# Nanobody substitutions against RsmD

The target is the 16S rRNA (guanine(966)-N(2))-methyltransferase RsmD from Verrucomicrobiota.

Target sequence: MRITGGQARGITLVTPKGDATRPATDGMREAVFSSLGPRVNEAHFLDLFAGSGAYGLEALSRGASSGTWVERNGRAAGCIKKNIAAVGKSLRRELIDSNVVMADALTLPWSKPMLPDLVFIDPPYDIILEVHERLFSGLAKLLAAHPDPWIVFEMPGEIELAPEGWELVKRLGKGARQPSVRFYRRAT

Starting nanobody, numbered sequentially: QVQLQESGGGLVQAGGSLRLSCAASGSTFGIRIMGWYRQAPGKLRELVAAITRSGGAKYADSVKGRFTISRDNAKNTVYLQMNSLKAEDTAVYYCNALRNVGFDYAEYWGQGTQVTVSS

In silico complex, binder last:
């Protein structure tokens, strides 16, 4: 797993051993960020179920200003911190405005308002149908003051989610039982 | 520290137009959201419009279809085109910017510019 574009392109990310349930690939992440394009510039992101931190780290490499990784697993959070150091060195930035939060992503909102421009959601596939309503309910509250937040949600291709108040504006990956990424923005 | 400088306010007849500008200077890296608020005498400050770096915008219901927010990221400047002005649009208009600071954001405000709509 490596950064696919931007100033930190080619940095190899440290991942926890035995994290076989995480489906993200370098190719899908590259396609996601190609689709986001300039929306990443100077953005603040929220990387829920962050794992190795790959989504948020790719955002930083491509020009995001800062962000928050949420990861409940202590070994994974340790990996994210190592990866932040490696990417920050490549960017020649201290990345002091970015943070790793060891918490359950389902406990939104946080103690301080963040108003992220981009929210990455890449949970274990087996919990998506159980948790998606709680996730979107919390995000609606967290993002209420934001004029145009974007949600990037990875899920199996056969899952159809039409969250109230959100419009699906793009889908990557079309096969049933294959990874897909859904881009949502607030419905008008 | 971010400094915001508004311009373009003034007196205009009902049905007329004005264009407000607000330039940000200082520590401008990480400014994500810029916008306009207004406050009439005896009223609370209210959102008029806000815009992201990529151009996604939100408007108060009272101004939809009449006002247009736009942004020049290279100049760190936000604009409010106000058309079909009404007496109820009379207010002090404040520029607002949100910049990343640590795990949160900081809000910065201009000093305001008066818009007066005569009937």
């Amino acid at each position: 797993m490596r950064i696919t574009g931007g100033q930190a392109r080619g940095i190899t990310l440290v991942t926890p051993k035995g994290d076989a349930t995480r489906p993200a690939t370098d190719g899908m992440r590259e396609a996601v960020f190609s689709s986001l394009g300039p929306r990443v510039n100077e953005a603040h992101f929220l990387d829920l179920f962050a794992g190795s931190g790959a989504y948020g780290l790719e955002a930083l490499s491509r020009g995001a200003s800062s962000g928050t990784w949420v990861e409940r697993n202590g070994r994974a959070a340790g990996c994210i911190k190592k990866n932040i150091a490696a990417v920050g060195k490549s960017l020649r930035r201290e990345l002091i405005d970015s943070n790793v939060v060891m918490a359950d992503a389902l406990t939104l909102p946080w103690s301080k308002p963040m108003l992220p421009d981009l929210v990455f959601i890449d949970p274990p596939y087996d919990i998506i149908l159980e948790v998606h309503e709680r996730l979107f309910s919390g995000l609606a509250k967290l993002l209420a003051a934001h004029p145009d937040p974007w949600i990037v949600f990875e899920m199996p291709g056969e899952i159809e989610l039409a969250p109230e108040g959100w419009e699906l504006v793009k889908r990557l990956g079309k096969g049933a039982r294959q990874p897909s990424v859904r881009f949502y923005r607030r419905a008008t | 520290q971010v400094q915001l400088q508004e311009s373009g306010g003034g007196l205009v007849q009902a049905g007329g137009s004005l264009r407000l500008s607000c330039a940000a200077s200082g520590s401008t890296f990480g400014i994500r959201i810029m916008g306009w608020y207004r406050q009439a005498p005896g009223k609370l400050r209210e959102l008029v419009a806000a815009i992201t770096r990529s151009g996604g915008a939100k408007y108060a219901d009272s101004v939809k279809g009449r006002f247009t927010i736009s942004r020049d990221n290279a100049k760190n400047t936000v604009y409010l085109q106000m058309n079909s002005l009404k007496a109820e649009d009379t207010a002090v208009y404040y520029c607002n910017a949100l910049r990343n600071v640590g795990f949160d954001y900081a809000e910065y405000w201009g000093q305001g510019t008066q818009v007066t709509v005569s009937s």

All structures here are modeled, so every effect on binding is a prediction, not a measurement.

## Arg32→Thr and Asn100→Asp

What happens when CDR1 loses a positive charge and CDR3 gains a negative one? Predicted binding is sharply reduced. The mutant has no reliable pose, but Arg32's lost salt bridge to target Asp117 and Asn100's hydrogen bonds to target Ser65 and Ser66 may matter.

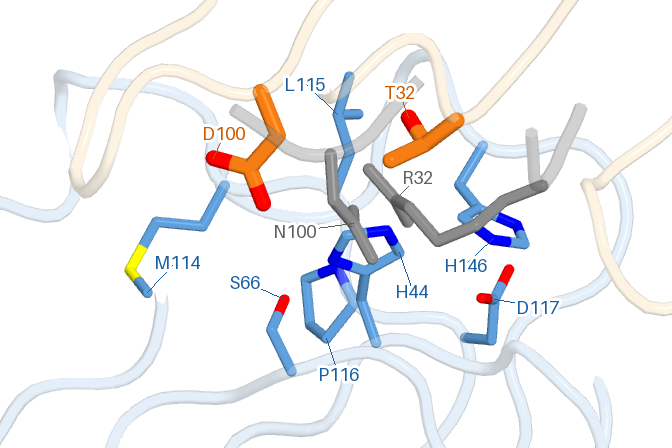
Arg32→Thr and Asn100→Asp near target His44, Ser66 and Asp117, with old side chains gray, new ones orange and target residues blue. Here and below, any dashes link polar atoms that lie close in one sampled model; only those that persist from model to model count as bonds in the text.

## Phe29→Leu and Gly102→Asp

How do leucine in CDR1 and aspartate in CDR3 fare? They are predicted to be highly damaging, leaving no dependable pose. Phe29 lay against target Glu42 and Ser65. Gly102's backbone hydrogen-bonded to target Asp97, which might repel an aspartate.

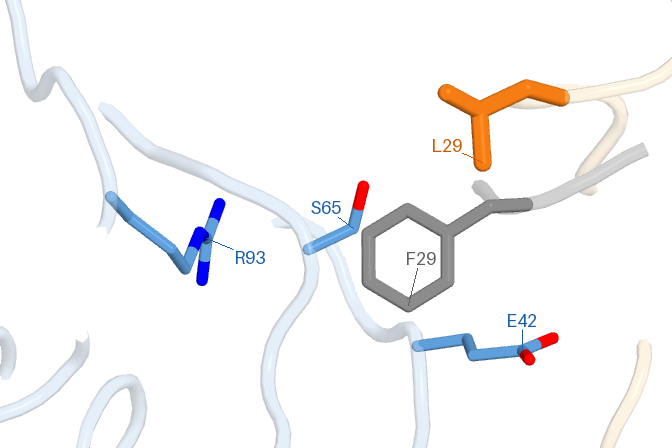
Phe29→Leu near target Glu42, Ser65 and Arg93.

## Phe29→Trp and Arg32→Asp

Can CDR1 take a larger ring and a reversed charge? This pair is expected to reduce affinity greatly. The pose shifts, and Trp29 only grazes target Asp97. Asp32 rests on target Leu115 and cannot replace the salt bridge to Asp117, a plausible cost.

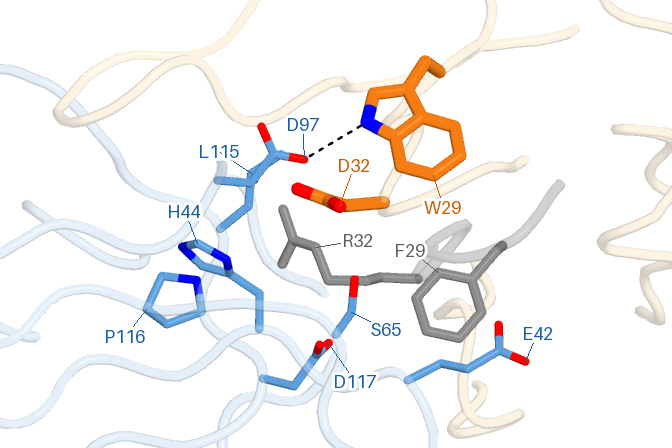
Phe29→Trp and Arg32→Asp near target Glu42, Asp97, Leu115 and Asp117.

## Ser54→Ala and Ala57→Thr

What comes of two small changes in CDR2? Predicted binding is improved, and this mutant becomes the parent sequence. The nanobody repositions: Ser54 touched target Arg39, whereas Ala54 sits against Ala43 and Asp117, and binder Phe29 reaches target Ile96. Thr57 stays peripheral. A closer fit at position 54 may help, though neither substitution is tested alone.

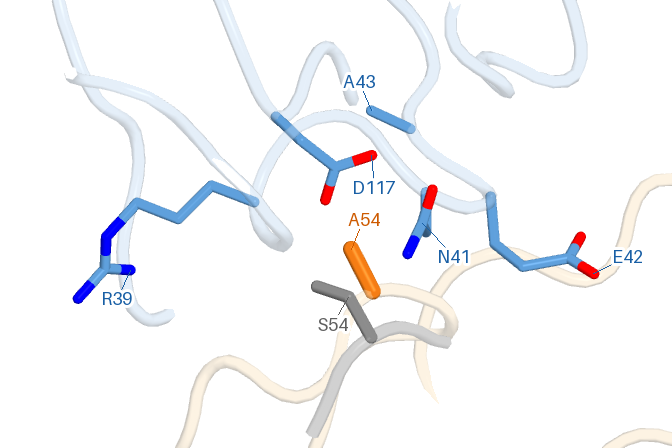
Ser54→Ala near target Arg39, Ala43 and Asp117, with the old binder laid onto the new pose.

## Arg32→Asn and Thr57→Ile

What if position 32 turns neutral and position 57 hydrophobic? Predicted binding is essentially unchanged, so the parent sequence stays. Asn32 forgoes the salt bridge to target Asp117 but still touches His44 and hydrogen-bonds to Leu115's backbone. Ile57 merely brushes target Asp148. Positive charge at position 32 therefore seems dispensable.

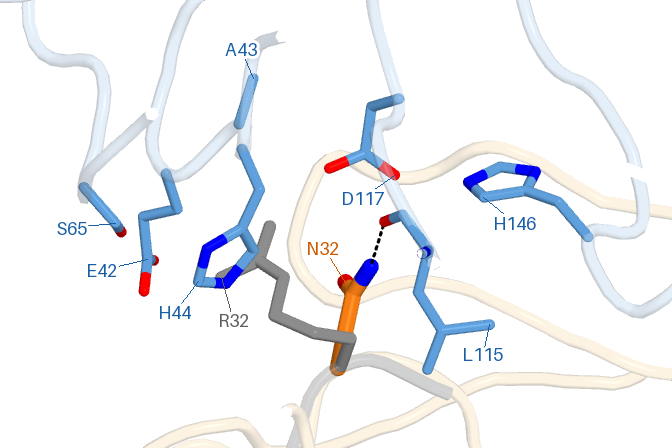
Arg32→Asn near target His44, Leu115 and Asp117.

## Ala50→Leu, Thr52→Tyr, Gly56→Leu and Tyr105→Arg

How does a bulkier CDR2 combine with arginine in CDR3? The set is predicted to be severely damaging, and no trustworthy pose emerges. Ala50 and Thr52 lay against target Pro147, where larger side chains may not fit. Arg105 also replaces a ring that covered target Pro113, Leu115 and Ala145.

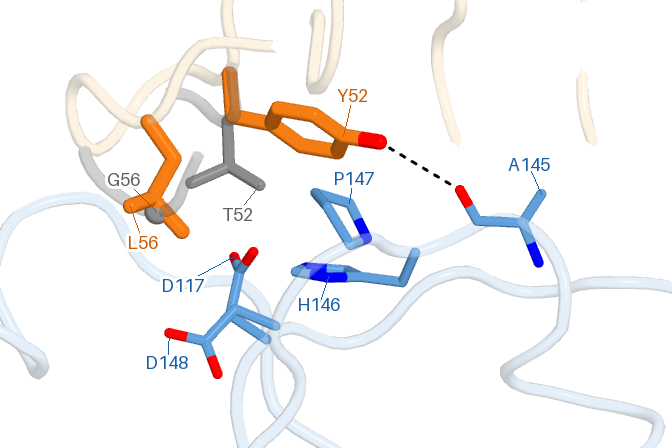
Thr52→Tyr and Gly56→Leu near target His146, Pro147 and Asp148.

## Arg53→Asp and Gly56→Val

What follows from reversing a CDR2 charge and filling out a nearby glycine? Expected affinity falls steeply. Arg53's salt bridge to target Glu42 disappears, and Asp53, although hydrogen-bonded to His44, lies close to the like-charged Asp117. Val56 meets target Asp148. Poor charge matching is a likely contributor.

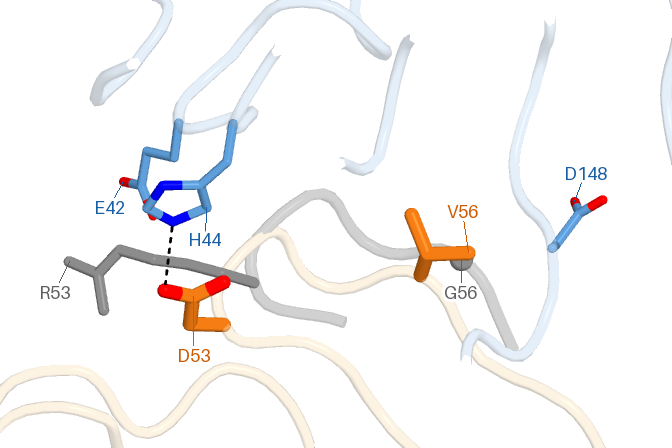
Arg53→Asp and Gly56→Val near target Glu42, His44 and Asp148.

## Phe29→His and Leu98→Trp

What do a polar ring in CDR1 and a large one in CDR3 do? Predicted binding is greatly reduced. His29 keeps target Asp97 but loses Ile96, while Trp98 extends from Leu115 to Ala145. The pose shifts and binder Arg32 loses hydrogen bonds, so added bulk may displace neighboring contacts.

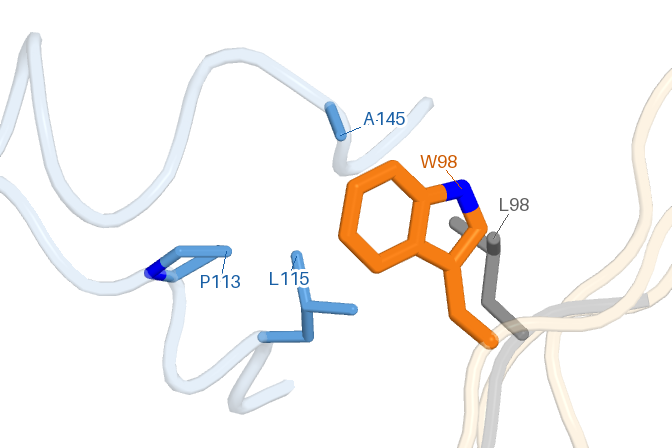
Leu98→Trp near target Pro113, Leu115 and Ala145.

## Asn100→Ile

Does a hydrophobic side chain suit this CDR3 position? It is expected to enhance affinity and is carried forward. Asn100 hydrogen-bonded to the backbone of target Leu115, whereas Ile100 nestles against Met114 and Leu115. Binder Arg32 also switches its salt bridge from target Asp117 to Asp97. This lone substitution suggests that nonpolar contact is worth more here than the hydrogen bond.

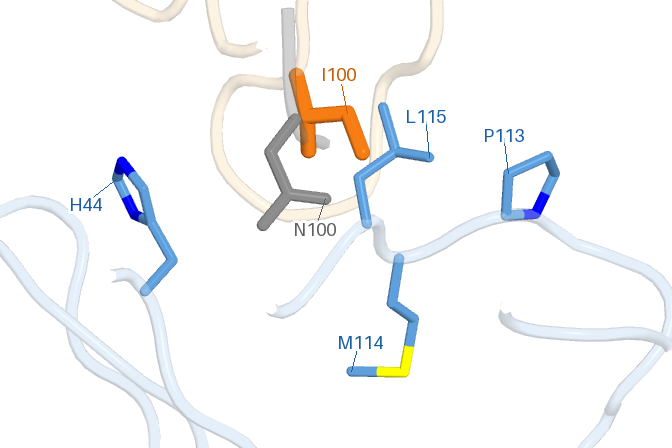
Asn100→Ile near target His44, Met114 and Leu115.

## Phe29→Tyr, Arg32→His, Lys58→Gly and Asp104→Gly

What about polar rings in CDR1, with glycines in the other loops? The combination is predicted to be advantageous and becomes the parent sequence. Tyr29 adds a hydrogen bond to target Asp97. His32 lies against target His44 and hydrogen-bonds to Asp117, giving up arginine's bridge to Asp97. Gly58 loosens contact with target Pro147, and Asp104 had no steady partner to lose. The new hydrogen bonds may help, but credit cannot be divided.

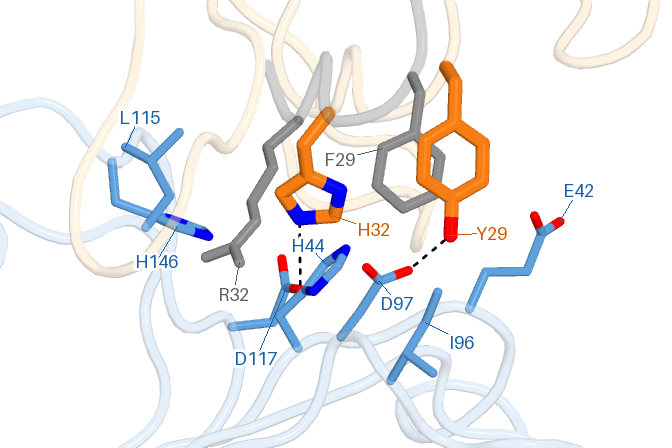
Phe29→Tyr and Arg32→His near target His44, Asp97 and Asp117.

## Thr52→Tyr and Ala54→Ser

How does CDR2 respond to a ring and a restored serine? Predicted binding drops sharply. Tyr52 reaches target Leu115 but loses threonine's hydrogen bond to Asp117, which Ser54 now bonds instead. The pose shifts, and binder Tyr29 loses its bond to target Asp97. Both mutants carrying Tyr52 fare badly, hinting at limited room.

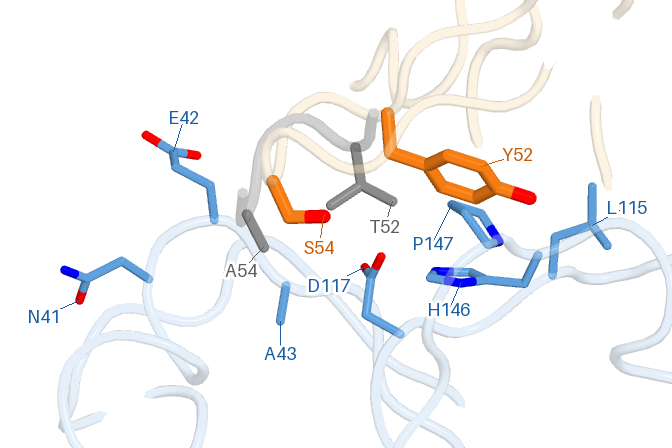
Thr52→Tyr and Ala54→Ser near target Ala43, Asp117 and Pro147.

## His32→Phe and Arg53→Ile

Can hydrophobic residues stand in at these polar contacts? They are expected to reduce affinity substantially. Phe32 still touches target His44 but cannot hydrogen-bond to Asp117, and Ile53 only skims Glu42, with no salt bridge. Both acidic groups lose a partner, which probably explains the decline.

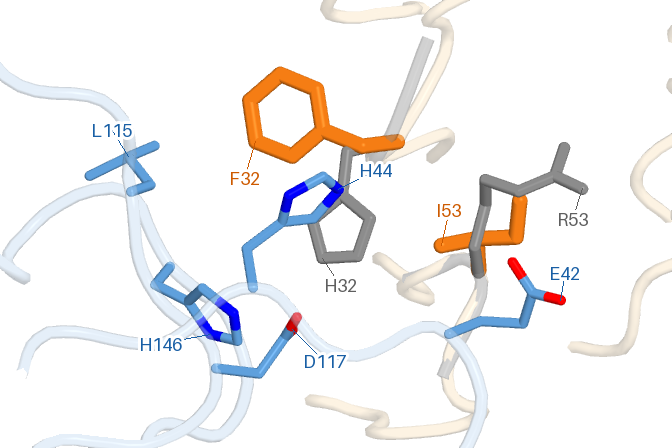
His32→Phe and Arg53→Ile near target Glu42, His44 and Asp117.

## Ala54→His and Phe103→Thr

What if position 54 grows while position 103 shrinks? Predicted binding is reduced. His54 makes only glancing contacts where alanine sat against target Ala43, and binder Thr52 loses its bond to target Asp117. Thr103 retains target Asn99 but not Thr68 or Val101. Either poorer fit could be responsible.

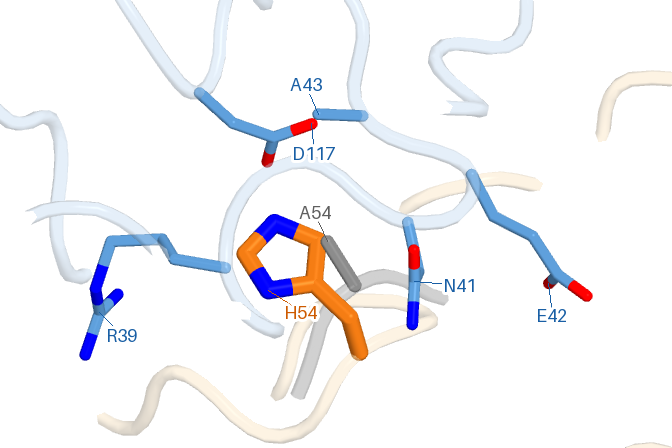
Ala54→His near target Arg39, Ala43 and Asp117.

## Ile33→Val and Phe103→Leu

What does trimming two hydrophobic side chains do? It is expected to enhance affinity, and both substitutions are kept. Val33 retains target Leu115 and Pro147 while releasing His146. Leu103 covers target Thr68, Asn99 and Val101, as phenylalanine did. These contacts do not explain the gain.

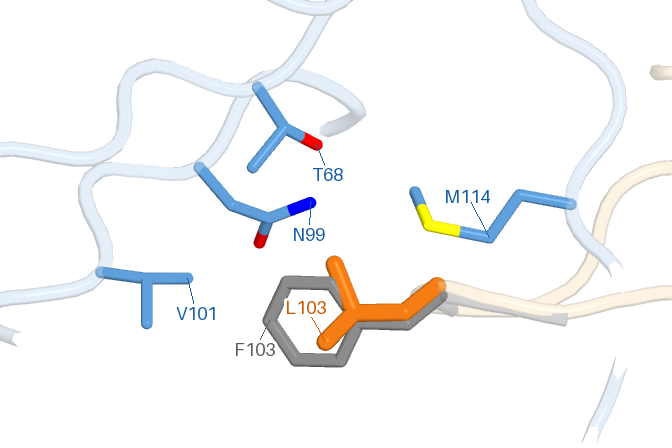
Phe103→Leu near target Thr68, Asn99 and Val101.

## His32→Arg and Gly102→Lys

How does added positive charge in CDR1 and CDR3 fare? It is predicted to be very damaging. Arg32 forms a salt bridge to target Asp117, but Lys102 finds no steady partner, and binder Leu103 loses target Thr68 and Asn99. Since earlier parent sequences accommodate Arg32, replacing glycine may disturb CDR3, though this is not isolated.

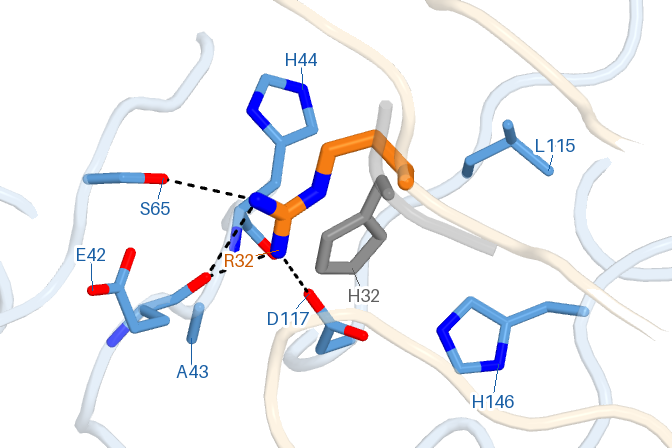
His32→Arg near target Glu42, His44, Ser65 and Asp117.

## What the target asks of a binder

The best design overall is the Ile33→Val and Phe103→Leu mutant, with a confidently modeled interface and predicted binding far better than at the start.

Its sequence: QVQLQESGGGLVQAGGSLRLSCAASGSTYGIHVMGWYRQAPGKLRELVAAITRAGGTGYADSVKGRFTISRDNAKNTVYLQMNSLKAEDTAVYYCNALRIVGLGYAEYWGQGTQVTVSS

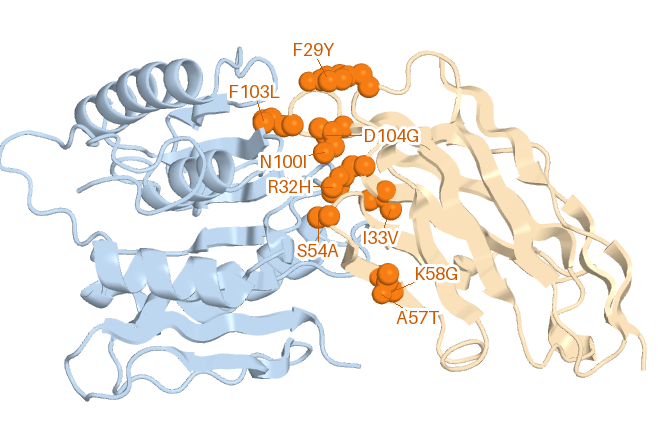
The final complex, with the target pale blue, the binder pale orange and side chains that differ from the start as orange spheres.

The predictions favor polar partners for the target's acidic residues: binder Tyr29 for Asp97, His32 and Thr52 for Asp117, and Arg53, joined by framework Asn73, for Glu42. They favor nonpolar or aromatic cover over target Leu115, supplied by binder Val33, Leu98, Ile100 and Tyr105, with Leu103 spanning target Thr68, Asn99 and Val101. Small side chains appear to suit binder positions 50 and 52, against target Pro147, and position 54, against Ala43.

The predictions disfavor acidic residues near the target's aspartates, extra bulk in CDR2, and replacing binder Arg53 or Gly102. These cautions all come from combined substitutions, so each remains an inference.